The target is a winged helix-turn-helix domain-containing protein from Gammaproteobacteria.

Target sequence: MLDTAAIQHVCFTGDVLRLNPCNNQIDYNGHRCQIKTMPCRLMYLLLQNAGRIISRKTLYKEIWGYDFDPGTKIIEVQVHYLRGLLLALQAALEIRTYRGRGICLQDRINPAAGSAECVGNTDVMR

Starting minibinder sequence: GVRHMEVDSLEEAERIVERLKKLGKALVENPYPDLPDILRYVKIEPSDDIEVEVYVFRGSETGKIYVEVEWWRKNQ

Structure prediction before any mutation:
């Protein structure tokens, strides 16, 4: 469900990152940019689950509709793009890979304080 | 938008790529040199405001070849 009521955002260290999925725009502290469609879908899902690990299986299902993990690098392409975007925006957020579990959008400066409960593992299994 | 498809061979994937390159100016330099296993990358600009990207991947879990076509309007 993609409209202005579905704008996703996360606040960290007093900063706000916002994603408008209706027009594929991201805004960080007034720095606005247009992003590609597939990275936007990935970022939307990561923001909805900020601080929680999302498995590769869930990513393939939610973004590409696969009922299985084919083992392609398409997820890594999207993650690579988003990491470059976050660096360019100087956002204090990171997309961290947890081997064998998935990926998580979390606060780079204080991941333990904000993400200790994000390993709330069972919600990623949904 | 996105379209993804499983193809029977790398040769079939190459035929799809060559057909798509006819849509406009094509650039083949891979912008993701740190990501191994992208077998083919092409960026196509059918117009000044539309970008199409084509990826060819091998699925390590399936051994199969996949073609992923993504497109978007650069200035909304």
């Amino acid at each position: 469900m993609l409209d202005t009521a579905a704008i996703q955002h996360v606040c960290f260290t007093g900063d706000v990152l916002r994603l408008n999925p209706c027009n594929n725009q991201i805004d960080y502290n007034g720095h606005r940019c247009q992003i590609k469609t597939m990275p936007c879908r990935l970022m939307y899902l990561l923001l909805q689950n900020a601080g929680r690990i999302i498995s590769r299986k869930t990513l393939y299902k939610e973004i590409w509709g696969y009922d299985f993990d084919p083992g392609t690098k398409i997820i890594e392409v999207q993650v690579h793009y988003l990491r470059g975007l976050l660096l360019a925006l100087q956002a204090a957020l990171e997309i961290r890979t947890y081997r064998g579990r998935g990926i998580c959008l979390q606060d780079r400066i204080n991941p333990a304080a904000g993400s200790a409960e994000c390993v709330g593992n069972t919600d990623v299994m949904r | 938008g996105v379209r993804h498809m499983e193809v029977d061979s790398l040769e079939e994937a190459e035929r799809i790529v060559e057909r798509l390159k006819k849509l406009g100016k094509a650039l083949v330099e891979n912008p993701y040199p740190d990501l191994p296993d992208i077998l083919r990358y092409v960026k196509i600009e059918p117009s000044d405001d539309i970008e199409v990207e084509v990826y060819v991947f091998r699925g390590s879990e399936t051994g199969k070849i996949y073609v992923e076509v993504e497109w978007w309007r650069k200035n909304q």

All structures and binding effects described here are computed predictions, not laboratory measurements.

## Design 1: positions 70 and 74

In this binder, valine in place of Glu70 and alanine in place of Lys74 are predicted to reduce binding. In the parent sequence, strand residue Glu70 rests against target Met38 and hydrogen-bonds to target Gln78, while loop residue Lys74 has no stable contact. Valine cannot form that bond, a plausible cost, but the variant has no reliable pose to check.

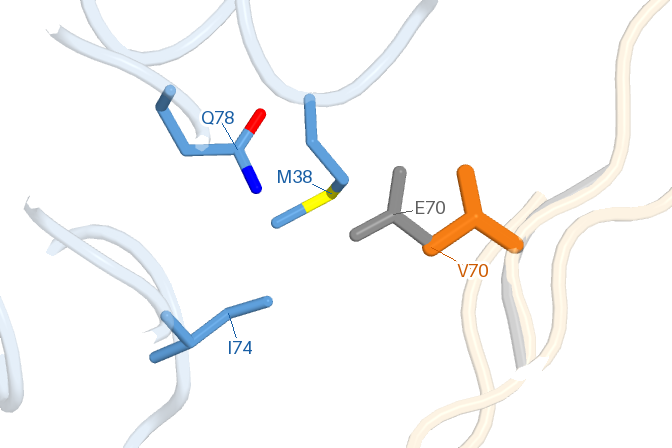
Valine in place of Glu70, overlaid on the parent pose near target Met38, Ile74 and Gln78, with the old side chain gray, the new orange and target residues blue. Here and below, any dashes link polar atoms that lie close in one sampled model; some don't hold up in repeat predictions, and the text doesn't count them.

## Design 2: positions 55 and 70

With glutamate in place of Tyr55 and phenylalanine in place of Glu70, predicted binding weakens sharply. No dependable pose emerges. Charge replaces a strand ring that covers target Val77, and position 70 again loses its polar group, so either change could be responsible.

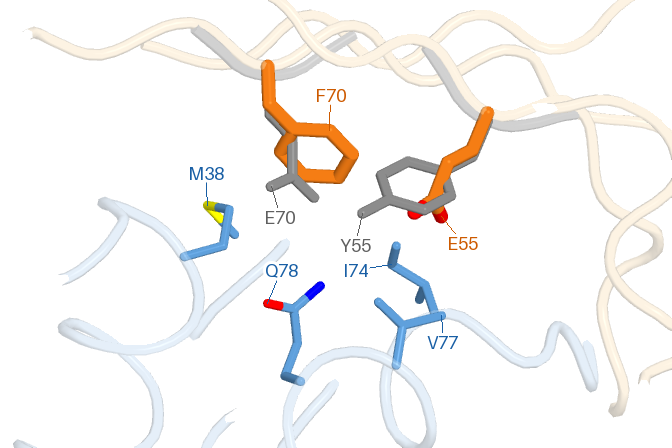
Glutamate 55 and phenylalanine 70, overlaid on the parent pose near target Met38, Val77 and Gln78.

## Design 3: positions 2 and 66

The variant with methionine in place of Val2 and tryptophan in place of Tyr66 is predicted to preserve affinity. The larger side chains keep their contacts and reach target Trp64 and Phe68, respectively. However, binder His4 leaves Trp64, and binder Ser60 and Glu61 lose backbone bonds to target Pro70, perhaps cancelling the gain. The parent sequence stays.

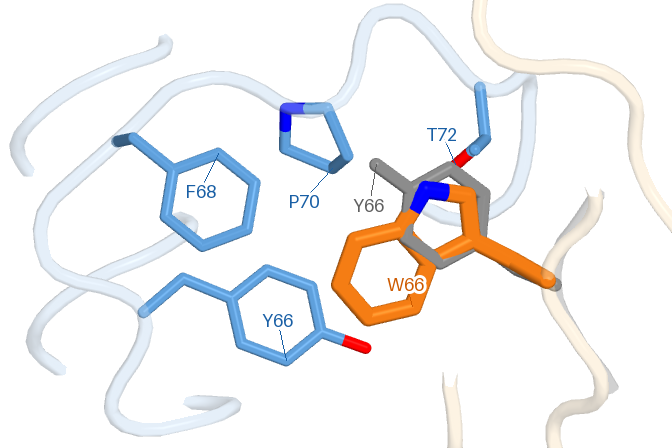
Tryptophan in place of binder Tyr66, with target Phe68, Pro70 and Thr72.

## Design 4: positions 47 and 59

Next come aspartates in place of Ser47 and Gly59. Predicted call: much weaker binding. Loop residue Ser47 makes no lasting contact, while strand residue Gly59 grazes target Pro70, Gly71 and Thr72. Aspartate may fit poorly there, though the pose is too uncertain to tell.

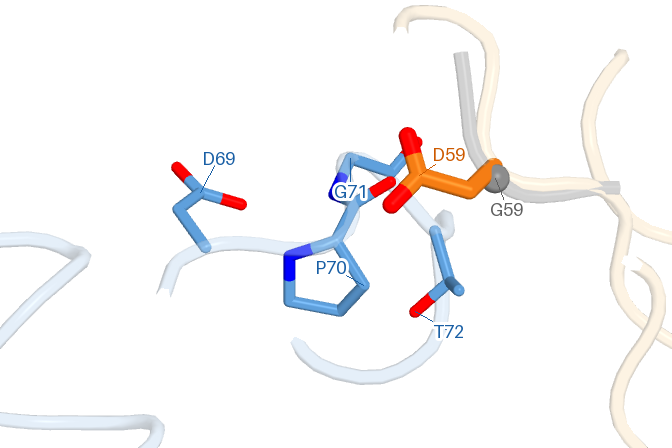
Aspartate in place of Gly59, overlaid on the parent pose beside target residues Asp69 to Thr72.

## Design 5: position 61

In this binder, aspartate in place of Glu61 leaves predicted binding about level. The shorter loop residue keeps its backbone bond to target Pro70 but stops packing against that ring, and brings its charge near target Asp69. The change is not kept.

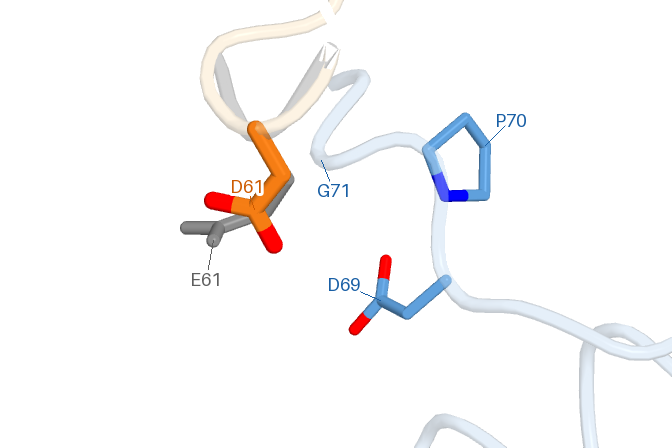
Aspartate in place of Glu61, with target Asp69, Pro70 and Gly71.

## Design 6: positions 53 and 59

With tryptophan in place of Glu53 and serine in place of Gly59, predicted binding holds steady. Strand position 53 trades a salt bridge with target Lys36 for packing against it. Ser59 hydrogen-bonds to the target's Pro70 backbone, while binder Ser60 and Glu61 lose their bonds there. The trades appear to balance, and the parent sequence stays.

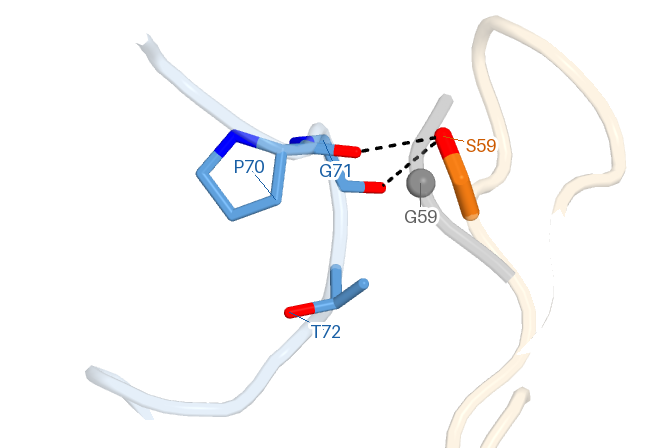
Serine in place of Gly59, with target Pro70, Gly71 and Thr72.

## Design 7: position 35

Tryptophan in place of Leu35 is predicted to enhance affinity. This loop position already lies against target Glu76 and Val77, and the broad ring also reaches Lys73, probably covering more of its hydrocarbon stem. Binder Ile38 also replaces Asp37 against that lysine. This design becomes the parent sequence.

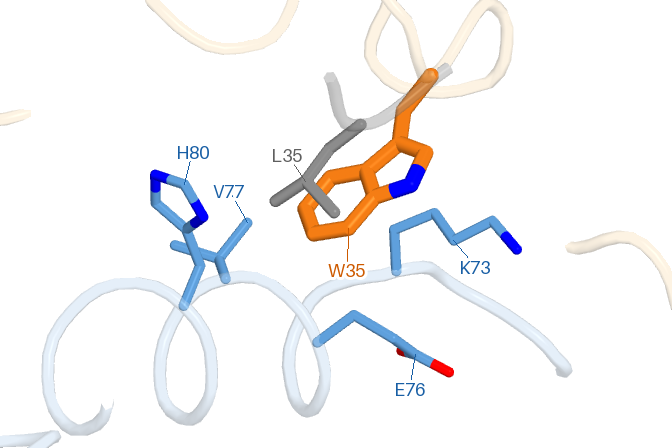
Tryptophan in place of Leu35, with target Lys73, Glu76, Val77 and His80.

## Design 8: position 61

Aspartate in place of Glu61 is tried on the new parent sequence. Predicted call: reduced binding. Asp61 again approaches target Asp69, but now loses both its packing and its bond to target Pro70. Binder Ser60 also lets go of Pro70, and Trp35 of target Lys73. Charge repulsion may contribute, though its tolerance in design 5 suggests that context matters.

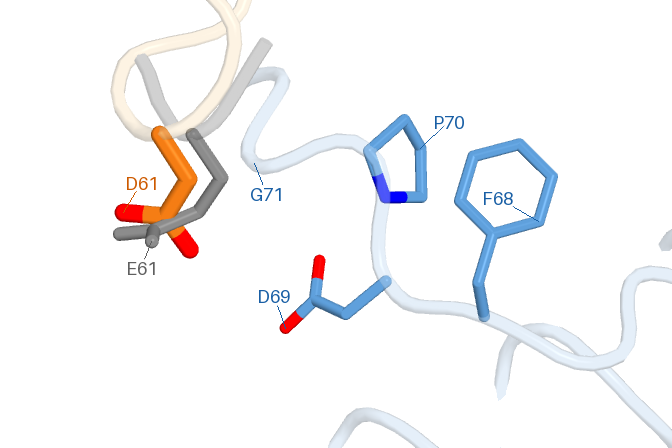
Aspartate in place of Glu61, with target residues Phe68 to Gly71.

## Design 9: positions 3 and 72

In this binder, valine in place of Arg3 and arginine in place of Trp72 greatly reduce predicted binding. Arg3 has no consistent contact, whereas strand residue Trp72 leans on target Lys36. Putting a positive charge beside that lysine is the likelier problem, but no trustworthy pose confirms it.

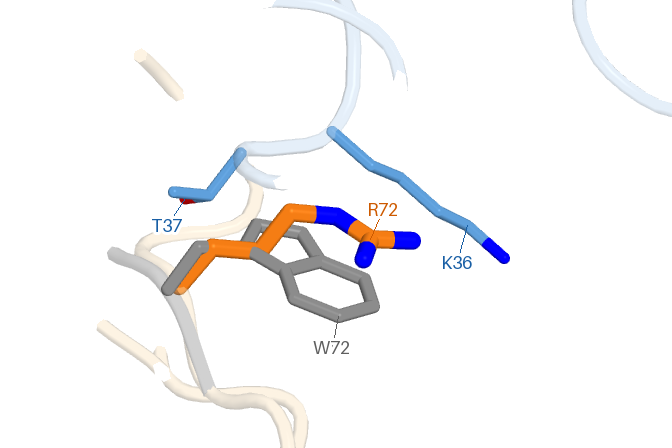
Arginine in place of Trp72, overlaid on the parent pose near target Lys36 and Thr37.

## Design 10: position 57

With isoleucine in place of Phe57, predicted binding weakens. This strand position keeps target Thr72 and Ile74 but loses Lys73 and Val77, and binder Trp35 also slips off Lys73. The shorter, branched side chain seems to lack the necessary reach, and new contacts elsewhere do not compensate.

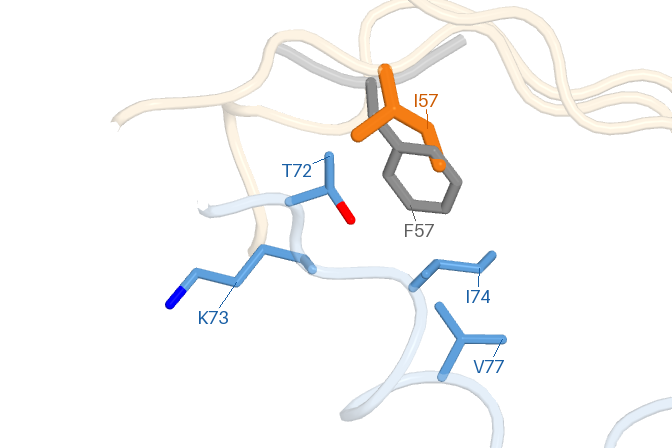
Isoleucine in place of Phe57, with target Thr72, Lys73, Ile74 and Val77.

## Design 11: positions 70 and 76

The variant with lysine in place of Glu70 and arginine in place of Gln76 is predicted to lower affinity greatly. Loop residue Gln76 has no regular partner, but in this parent sequence Glu70 hydrogen-bonds to the backbone of target Thr37 and Met38. Lysine cannot accept such bonds, which may explain why no convincing pose is found.

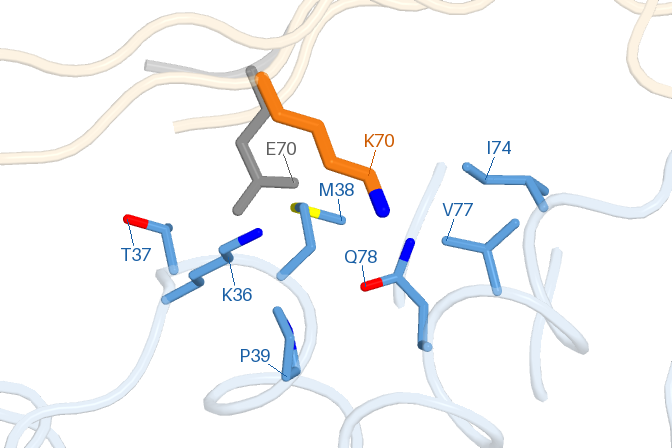
Lysine in place of Glu70, overlaid on the parent pose near target Lys36, Thr37, Met38 and Gln78.

## Design 12: position 58

Here the change is asparagine in place of Arg58. Predicted call: essentially unaltered binding. Either strand residue only brushes target Gly71 and Thr72, so little seems at stake. Arg58 stays.

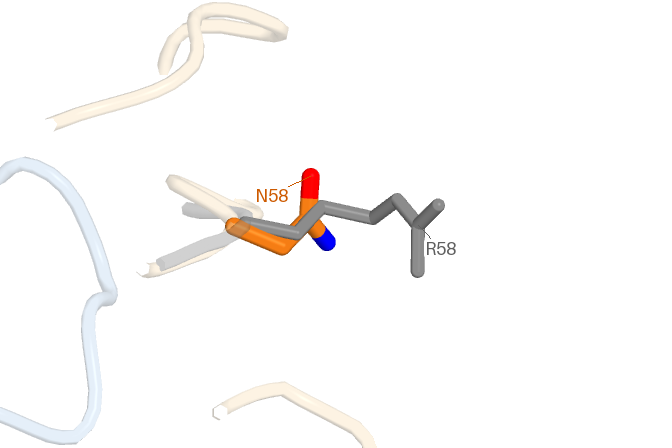
Asparagine in place of Arg58, with no target residue near enough to draw.

## Design 13: positions 4 and 61

In this binder, tyrosine in place of His4 and aspartate in place of Glu61 reduce predicted binding. Strand position 4 still touches target Tyr66 but loses its hydrogen bond to it and its contact with target Trp64. Asp61 behaves as in design 8, so the tyrosine's own effect is unclear.

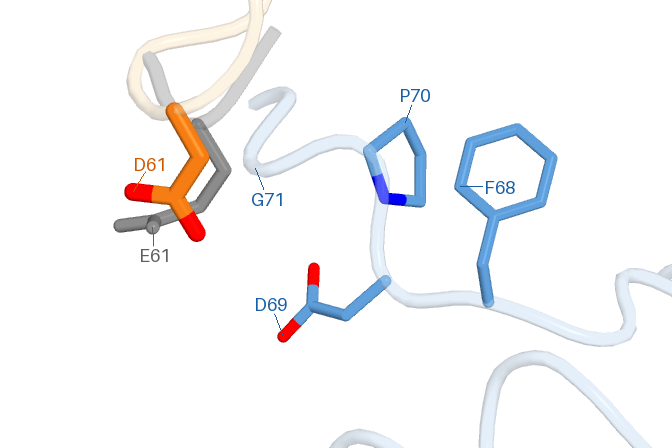
Aspartate in place of Glu61, beside target Phe68, Asp69, Pro70 and Gly71.

## Design 14: positions 1 and 2

With histidine in place of Gly1 and proline in place of Val2, predicted binding improves. His1 only skims target Arg41, while Pro2 keeps target Met38 and adds Trp64. Binder Glu51 gains a salt bridge to target Lys36, although His4 and Glu70 lose hydrogen bonds. Methionine at position 2 also reached Trp64 without a net gain, so proline may help by stiffening the terminus, but neither change is isolated. Both enter the parent sequence.

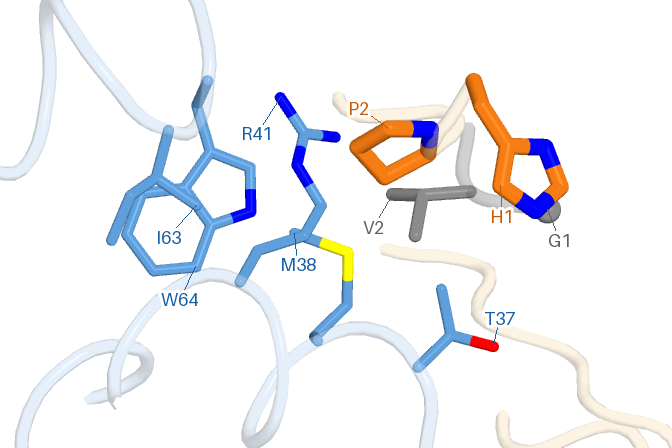
Histidine 1 and proline 2, with target Thr37, Met38, Arg41 and Trp64.

## Design 15: positions 2 and 59

The variant with valine in place of Pro2 and aspartate in place of Gly59 is predicted to lower affinity steeply. It has no well-defined pose. Valine gives up the proline ring against target Met38 and Trp64, but earlier parents accommodate it, so suspicion falls mainly on Asp59, shared with design 4.

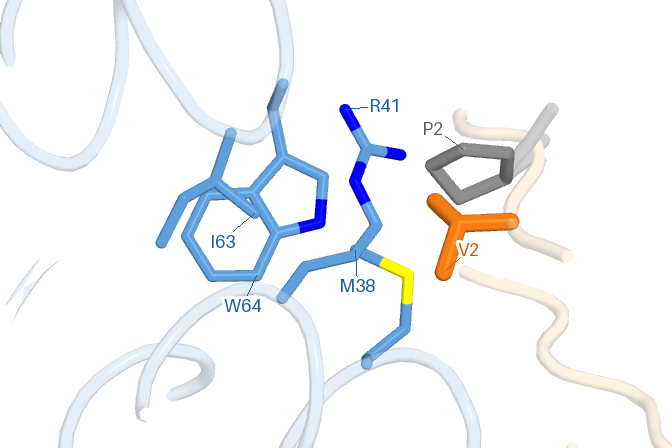
Valine in place of Pro2, overlaid on the parent pose near target Met38, Arg41 and Trp64.

## Design 16: positions 57 and 61

This design puts methionine in place of Phe57 and asparagine in place of Glu61. Predicted call: enhanced binding. Flexible Met57 holds target Thr72, Ile74 and, unlike isoleucine, Lys73. Neutral Asn61 keeps glutamate's contacts and adds a hydrogen bond to the backbone of target Asp69, with no charge to repel it. Either change may supply the gain, and both are carried forward.

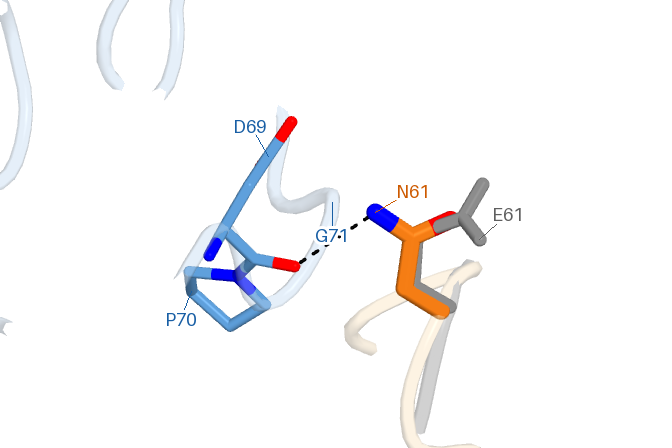
Asparagine in place of Glu61, with target Asp69, Pro70 and Gly71.

## Design 17: position 59

In this binder, isoleucine in place of Gly59 sharply reduces predicted binding. It packs against target Gly71, but binder Ser60 and Asn61 lose their bonds to target Pro70 and Asp69, respectively. New contacts with target His80 and a salt bridge to Lys73 do not make up for this. Since serine appears tolerated, bulk probably displaces the neighboring binder loop.

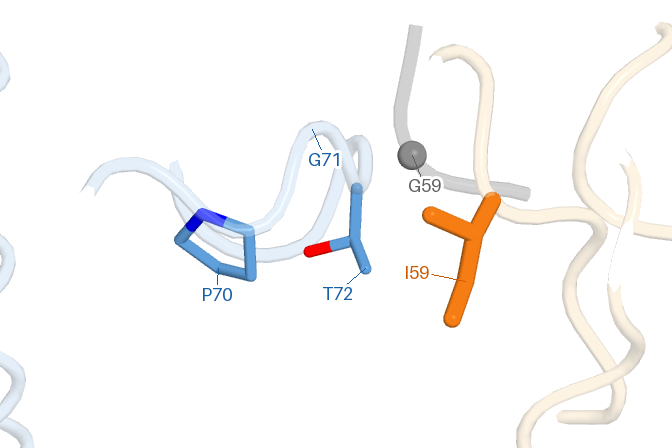
Isoleucine in place of Gly59, with target Pro70, Gly71 and Thr72.

## What this target wants

The best design is design 16, which carries His1, Pro2, Trp35, Met57 and Asn61. It has a confidently modelled interface and is predicted to bind far better than the starting sequence.

Final sequence: HPRHMEVDSLEEAERIVERLKKLGKALVENPYPDWPDILRYVKIEPSDDIEVEVYVMRGSNTGKIYVEVEWWRKNQ

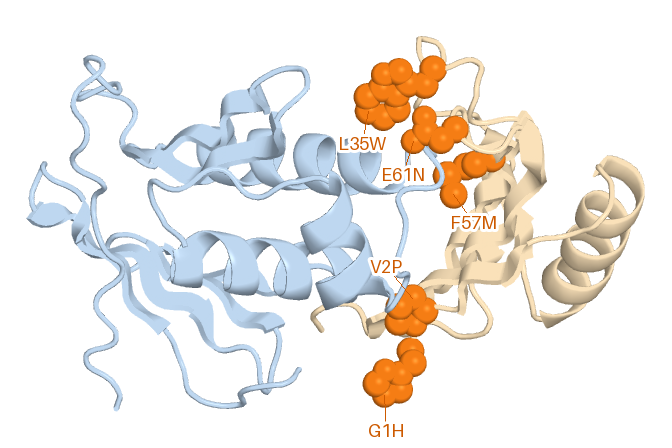
The whole final complex, with the target pale blue, the binder pale orange and side chains that differ from the start as orange spheres.

The predictions favor broad nonpolar cover of target residues Thr72 to Val77: tryptophan at binder position 35, the retained Tyr55, and methionine or phenylalanine rather than isoleucine at 57. Against the target's Asp69 to Gly71 loop, they favor a very small residue at binder position 59, intact backbone bonds from 60 and 61, and a neutral amide at 61, though that was tried only alongside Met57.

Elsewhere, the favored binder sets Pro2 against target Met38 and His4 against target Trp64 and Tyr66. Its Glu68 and Glu70 hydrogen-bond to target Trp64 and Gln78, and its Glu51, Glu53 and Trp72 meet target Lys36.

The clearest changes to avoid are bulk at binder position 59 and aspartate at 61. Aspartate at 59, glutamate at 55, arginine at 72 and every replacement tried for Glu70 are also disfavored, although each is seen only together with another change.